Reshaping a nanobody against a TldD/E-domain protein

The surface this nanobody covers combines a pair of beta strands with parts of nearby helices and both ends of the target chain. It belongs to a metalloprotease TldD/E N-terminal domain-containing protein. All the structures and binding effects described here are computed, and none comes from an experiment.

Target: MRESPVSAARTAIGDHLRSLVYFTANGHDQIYLRSDLERGADVDRSAENERLGFPSMAAYGDSELGDYRFTVRAFSRGYVVRVIAGDRGAFATTDEMPISEFEEVATAIEKVLEEAR

Starting nanobody: EVQLLESGGGEVQPGGSLRLSCAASGFTISYSLMSWYRQAPGKQREWVSYINATGSTDYAESVKGRFTISRDNAKNTLYLQMSSLRAEDTAVYYCAKSKFPFFFNRGLDDYNVWGQGTLVTVKP

Structure prediction before any mutation:
């Protein structure tokens, strides 16, 4: 039995994971919310902001820095870690956590995008 | 209140065709991700096809090119057109509504409404 993409992300990120949102140009789904949190966060606005990554990724085509990997946004109480792959994206919201862990978080999100198919 | 009712199953010869219907009530299928699943005797329920809220579709490899998922939004009804049927397609077919209008994965846990199923038998 293949572990669900969401369960894999929760295992990889641990207790810092607050929420996980899947999005496309046309819509979004909050696919995980930590049990101590209430739905009511402005998920629609966050997803609207993060889907701006689709046109901005086109602007970074052929970057001398290589291929896009992930985006991190830092806030006073936590982070957003976003991955875009083609016409699909996902982002995690997290509590405060070490910056050194963001590559592992992004990898877990990439697996959600790949394994959801 | 929220219900799915499958129909259209029956017996068919190998190579034959059937169209399954899934009438939805209590919600609007065009705002939803809908899947067909099937379960053969003694086997686990397996995913067959989905159509999501934007109209994006996909199919299990075993049915690609033979099955077509579609919907009629005015009738609030999901369809599965099956052609070139084979013995291994014999199963109870279920339609299901996902909790998530856009996000698809094959896990059964994402589906919160299931129909009772309709039996398709492909005679040897």
């Amino acid at each position: 039995m293949r572990e669900s993409p969401v369960s894999a992300a929760r295992t990889a990120i641990g207790d810092h994971l607050r929420s996980l949102v899947y999005f496309t140009a046309n819509g979004h789904d909050q696919i995980y919310l930590r049990s101590d949190l209430e739905r009511g966060a402005d998920v629609d606005r966050s997803a609207e902001n993060e889907r701006l990554g689709f046109p901005s990724m086109a602007a970074y085509g052929d970057s001398e820095l290589g291929d896009y990997r992930f985006t991190v946004r830092a806030f006073s109480r936590g982070y957003v870690v976003r991955v875009i792959a083609g016409d699909r994206g996902a982002f995690a919201t997290t509590d405060e956590m070490p910056i050194s862990e963001f590559e592992e978080v992004a990898t877990a999100i990439e697996k959600v995008l790949e394994e959801a198919r | 209140e929220v219900q799915l009712l499958e129909s259209g199953g029956g017996e068919v010869q190998p190579g034959g065709s059937l169209r399954l219907s899934c009438a939805a009530s209590g919600f609007t299928i065009s705002y939803s991700l809908m899947s067909w699943y099937r379960q053969a005797p003694g086997k686990q329920r397996e995913w067959v096809s989905y159509i999501n809220a934007t109209g994006s579709t996909d199919y299990a490899e075993s049915v690609k090119g033979r099955f077509t998922i579609s919907r009629d939004n005015a009738k609030n009804t999901l369809y599965l057109q099956m052609s070139s049927l084979r013995a291994e397609d014999t199963a109870v077919y279920y339609c299901a509504k996902s909790k998530f209008p856009f996000f698809f994965n094959r896990g059964l846990d994402d589906y919160n409404v299931w129909g009772q199923g309709t039996l398709v038998t492909v005679k040897p």

Numbering runs sequentially along each chain, without an antibody numbering scheme. The starting design, our first lead, meets the target mainly through its CDR3 loop, where F100, F102 and F103 lie against the strands around target D29. Every mutation is in the nanobody, and each variant is built from the current lead and compared with it.

The first variant, F102→E/N105→Y, is predicted to destabilize the complex. In the lead, F102 rests against target Y22, G27, H28 and D29 and makes a backbone hydrogen bond to D29, while N105 touches target P5. The variant has no reliable pose. A carboxylate near D29 may be unwelcome, but the two mutations cannot be judged separately.

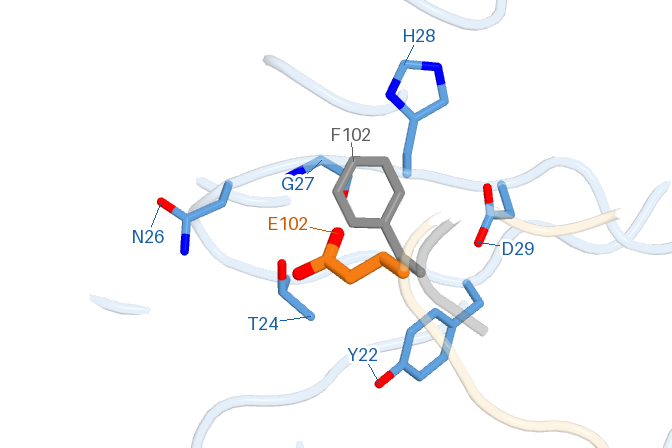
F102→E overlaid on the lead's pose near target Y22 and D29, with the old side chain in gray, the new one in orange and target residues in blue. These views use one predicted model apiece and draw its polar contacts as dashes; a bond that most other predictions lack is treated as absent in the text.

With F102→P, predicted affinity decreases, and the nanobody cannot be placed with confidence. Proline removes the aromatic ring, restricts the backbone and has no amide hydrogen, so both the packing and the bond to target D29 could suffer.

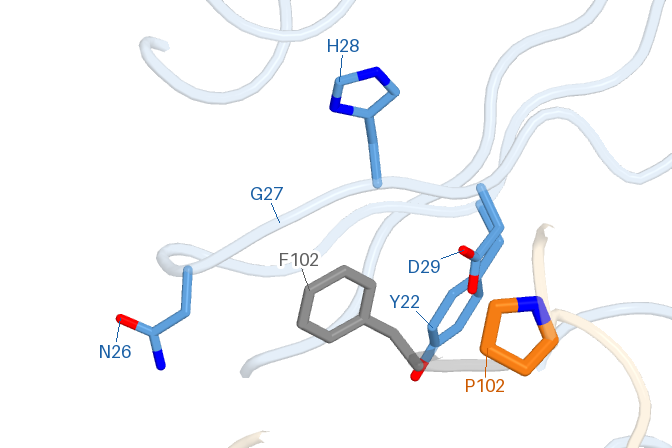
F102→P overlaid on the lead's pose, beside target Y22, H28 and D29.

F100→Y reduces predicted binding. The original ring lies across target D29 and I31. Tyrosine adds only a hydroxyl, which may be hard to fit or solvate here, though the variant's placement is too uncertain to tell.

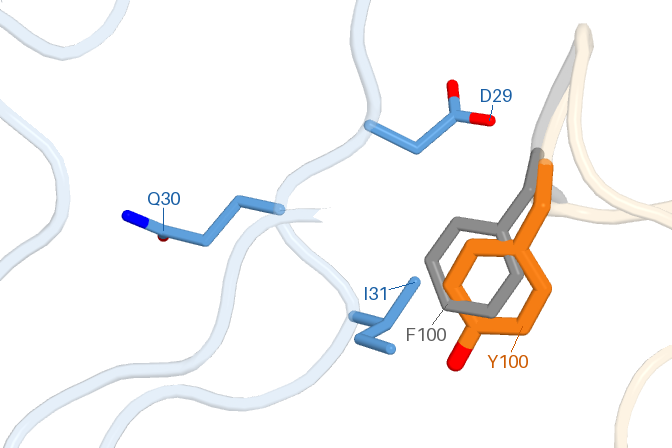
F100→Y superimposed on the lead's pose, with target D29, Q30 and I31.

For F100→L, predicted affinity is lower, and no dependable pose emerges. Leucine is hydrophobic but branched, which suggests that a flat ring suits target D29 and I31 better.

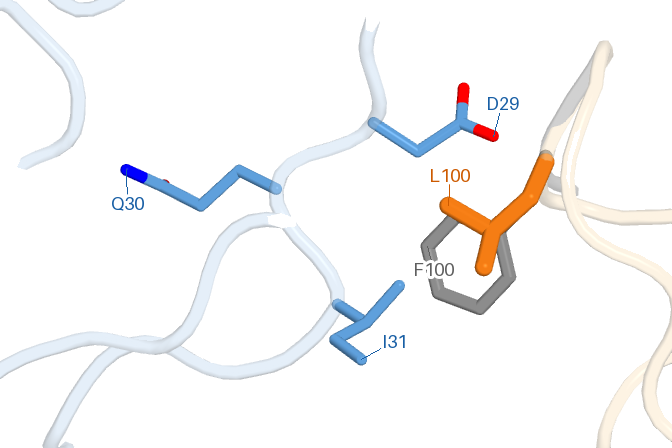
F100→L overlaid on the lead's pose, next to target D29, Q30 and I31.

P101→G is predicted to stabilize the complex. This CDR3 proline only grazes target D29, whereas glycine forms a backbone hydrogen bond to it. Glycine's flexibility and free amide hydrogen probably help the loop settle against the strand. A close approach between two positive charges, nanobody R106 and target R2, also disappears in this model. The variant becomes the current lead.

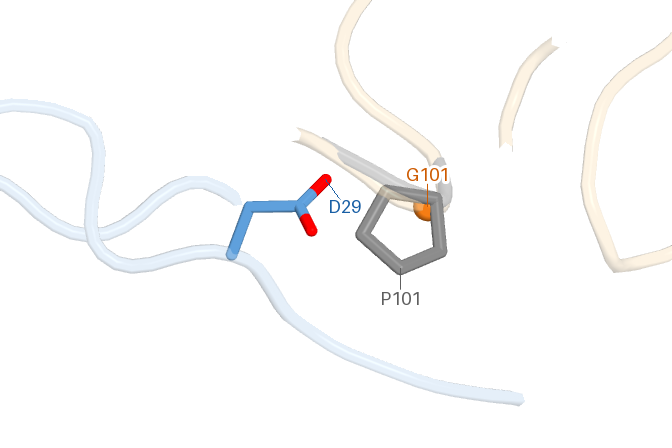
P101→G beside target D29.

Predicted binding is reduced by F103→L. In the lead, F103 spans target Y22, D29 and I31 on the strands, V6 and V112 on the helices, and A116, while its backbone bonds to D29. The new contacts are uncertain, but leucine may be too small to reach across this patch.

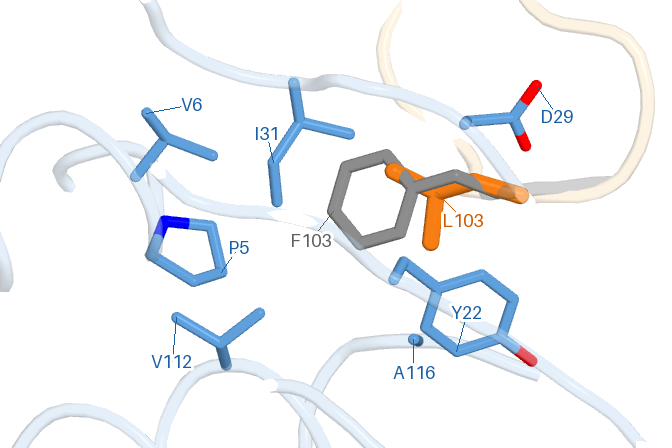
F103→L among target V6, Y22, I31, V112 and A116.

F100→H/F102→Q gives much lower predicted affinity and no trustworthy pose. Both phenylalanines along the target strands give way to more polar residues, probably weakening the packing against Y22, D29 and I31. How much each mutation costs is unknown.

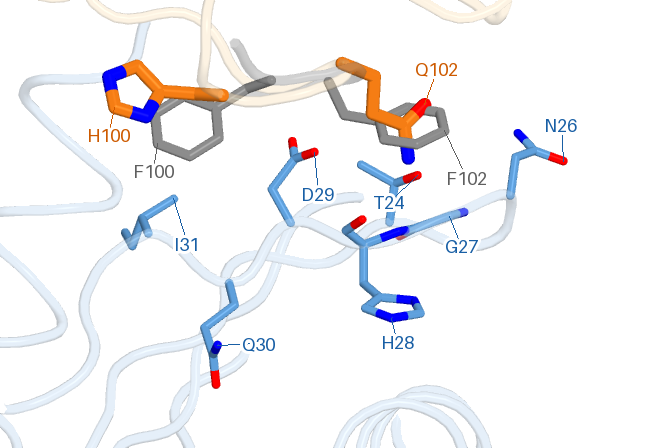
F100→H/F102→Q overlaid on the lead's pose, along target N26 through I31.

F103→I/F104→V is predicted to destabilize the complex severely. It removes the ring spanning the hydrophobic patch and its CDR3 neighbor, which leans on target R117. Smaller, beta-branched side chains might lose packing or distort the loop, but there is no reliable pose to distinguish these possibilities.

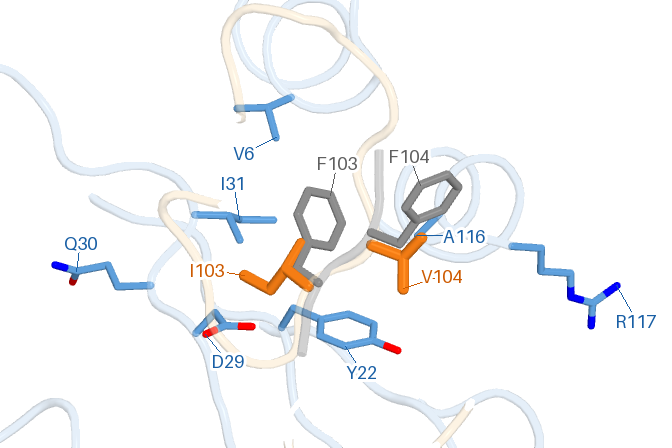
F103→I/F104→V superimposed on the lead's pose, near target Y22, I31 and R117.

With N105→D, predicted affinity decreases sharply. Asparagine sits against target P5, and aspartate has nearly the same shape with a negative charge. The variant's placement is uncertain, and the old contact does not explain so large a loss.

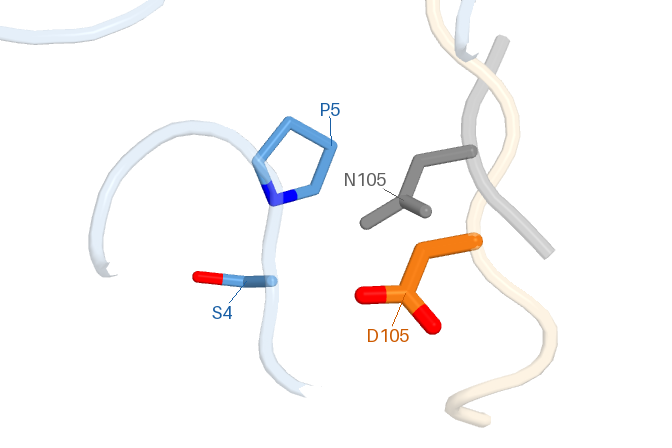
N105→D next to target S4 and P5.

T54→G, in CDR2, improves predicted binding. Threonine presses against target N26, which glycine scarcely reaches. Losing a contact is no obvious advantage, though it may relieve crowding or let the loop relax. This variant becomes the current lead, carrying both G54 and G101.

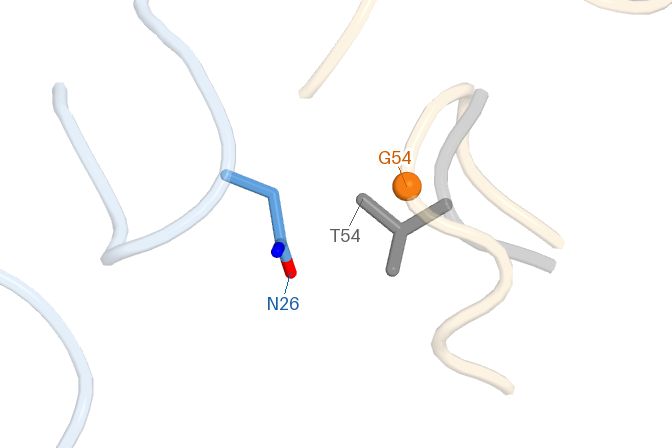
T54→G beside target N26.

N112→D leaves predicted binding essentially unchanged. Neither residue at this CDR3 position keeps a steady contact with the target, which probably explains why the charge matters little. The lead retains N112.

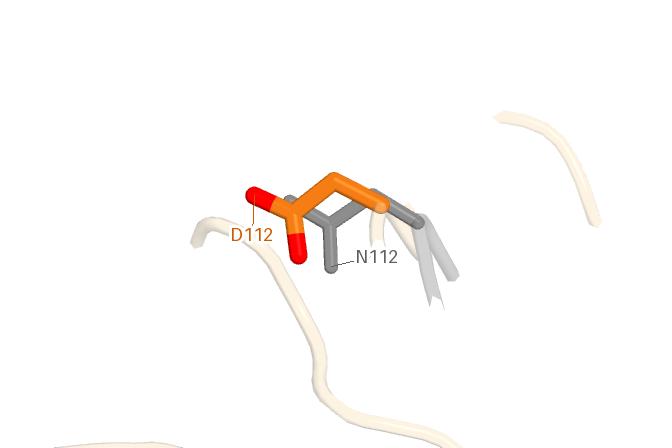
N112→D, with no target residue close enough to be drawn.

Predicted affinity is far lower with F102→N. The lead's ring now touches target N26 as well as Y22 and G27 through D29. A short, polar amide is unlikely to cover that stretch, and the variant has no well-defined pose.

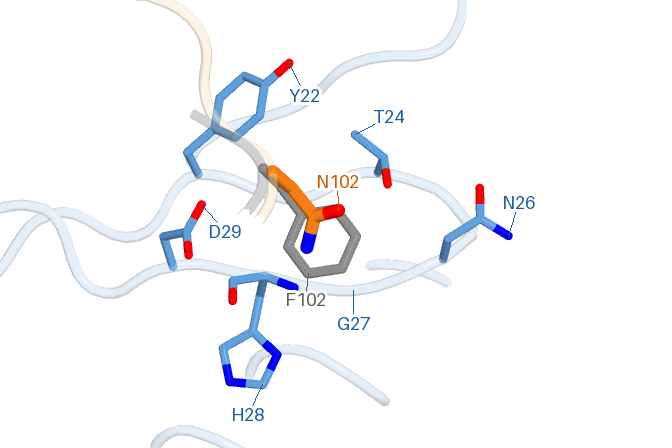
F102→N overlaid on the lead's pose, facing target Y22 and N26 through D29.

With F103→W, predicted affinity stays about the same. Tryptophan preserves the backbone bond to target D29 and most of the packing, trading target V6 for P5. The patch appears to accept a larger aromatic without rewarding it, so the lead keeps F103.

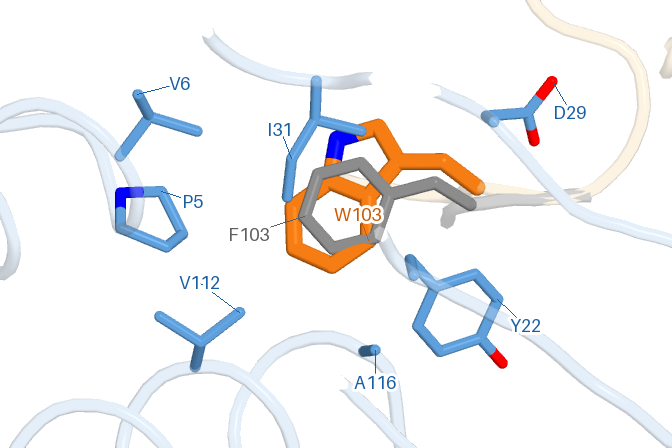
F103→W among target P5, V6, Y22, I31 and V112.

Y31→S/N105→D is predicted to stabilize the complex greatly. D105 keeps the contact with target P5 and adds a salt bridge to target R2. Nanobody position 31, in CDR1, has no lasting target contact before or after. The salt bridge looks helpful, yet N105→D alone fares very poorly in the earlier lead. Its effect may depend on S31 or G54, or S31 may contribute indirectly on its own, so neither mutation can take sole credit. Both enter the current lead.

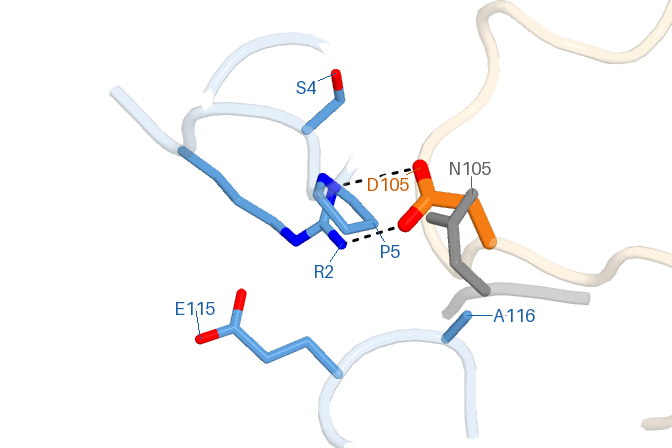
N105→D near target R2, S4 and P5.

F102→K strongly reduces predicted binding and leaves the pose unresolved. Lysine might seem a match for acidic target D29, but its flexible, charged chain probably cannot replace a ring lying against target Y22 and N26 through D29.

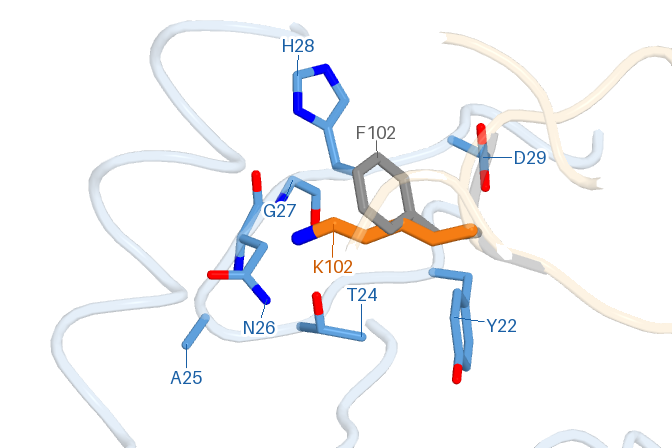
F102→K overlaid on the lead's pose, near target Y22, H28 and D29.

The best design overall is Y31→S/T54→G/P101→G/N105→D. Its predicted affinity is much higher than that of the start, though confidence in the modelled interface is only moderate.

Final nanobody: EVQLLESGGGEVQPGGSLRLSCAASGFTISSSLMSWYRQAPGKQREWVSYINAGGSTDYAESVKGRFTISRDNAKNTLYLQMSSLRAEDTAVYYCAKSKFGFFFDRGLDDYNVWGQGTLVTVKP

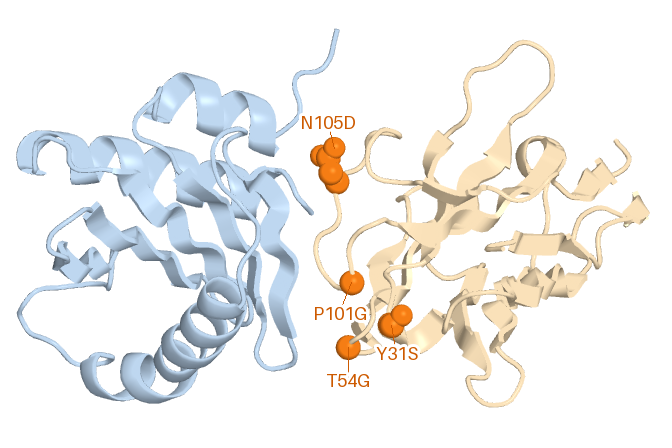
The final complex, with the target in pale blue, the nanobody in pale orange and side chains that differ from the start as orange spheres.

Against this target, the predictions favor an aromatic CDR3 whose backbone at positions 101 to 103 hydrogen-bonds to target D29. Phenylalanine is preferred at nanobody position 100, over target D29 and I31, and at 102, against target Y22 and N26 through D29. Position 103 calls for a large aromatic, phenylalanine or tryptophan, to span the strands and helices. Nanobody F104 contacts target R117, but its value is not tested alone.

Around that core, the predictions favor glycine at nanobody positions 54 and 101, and aspartate at 105 facing target R2 when S31 and G54 accompany it. Nanobody R106 is again near R2 in the final model, a possible repulsion that remains unresolved. The changes they advise against are tyrosine or leucine at 100, proline or polar and charged residues at 102, and smaller aliphatic side chains at 103.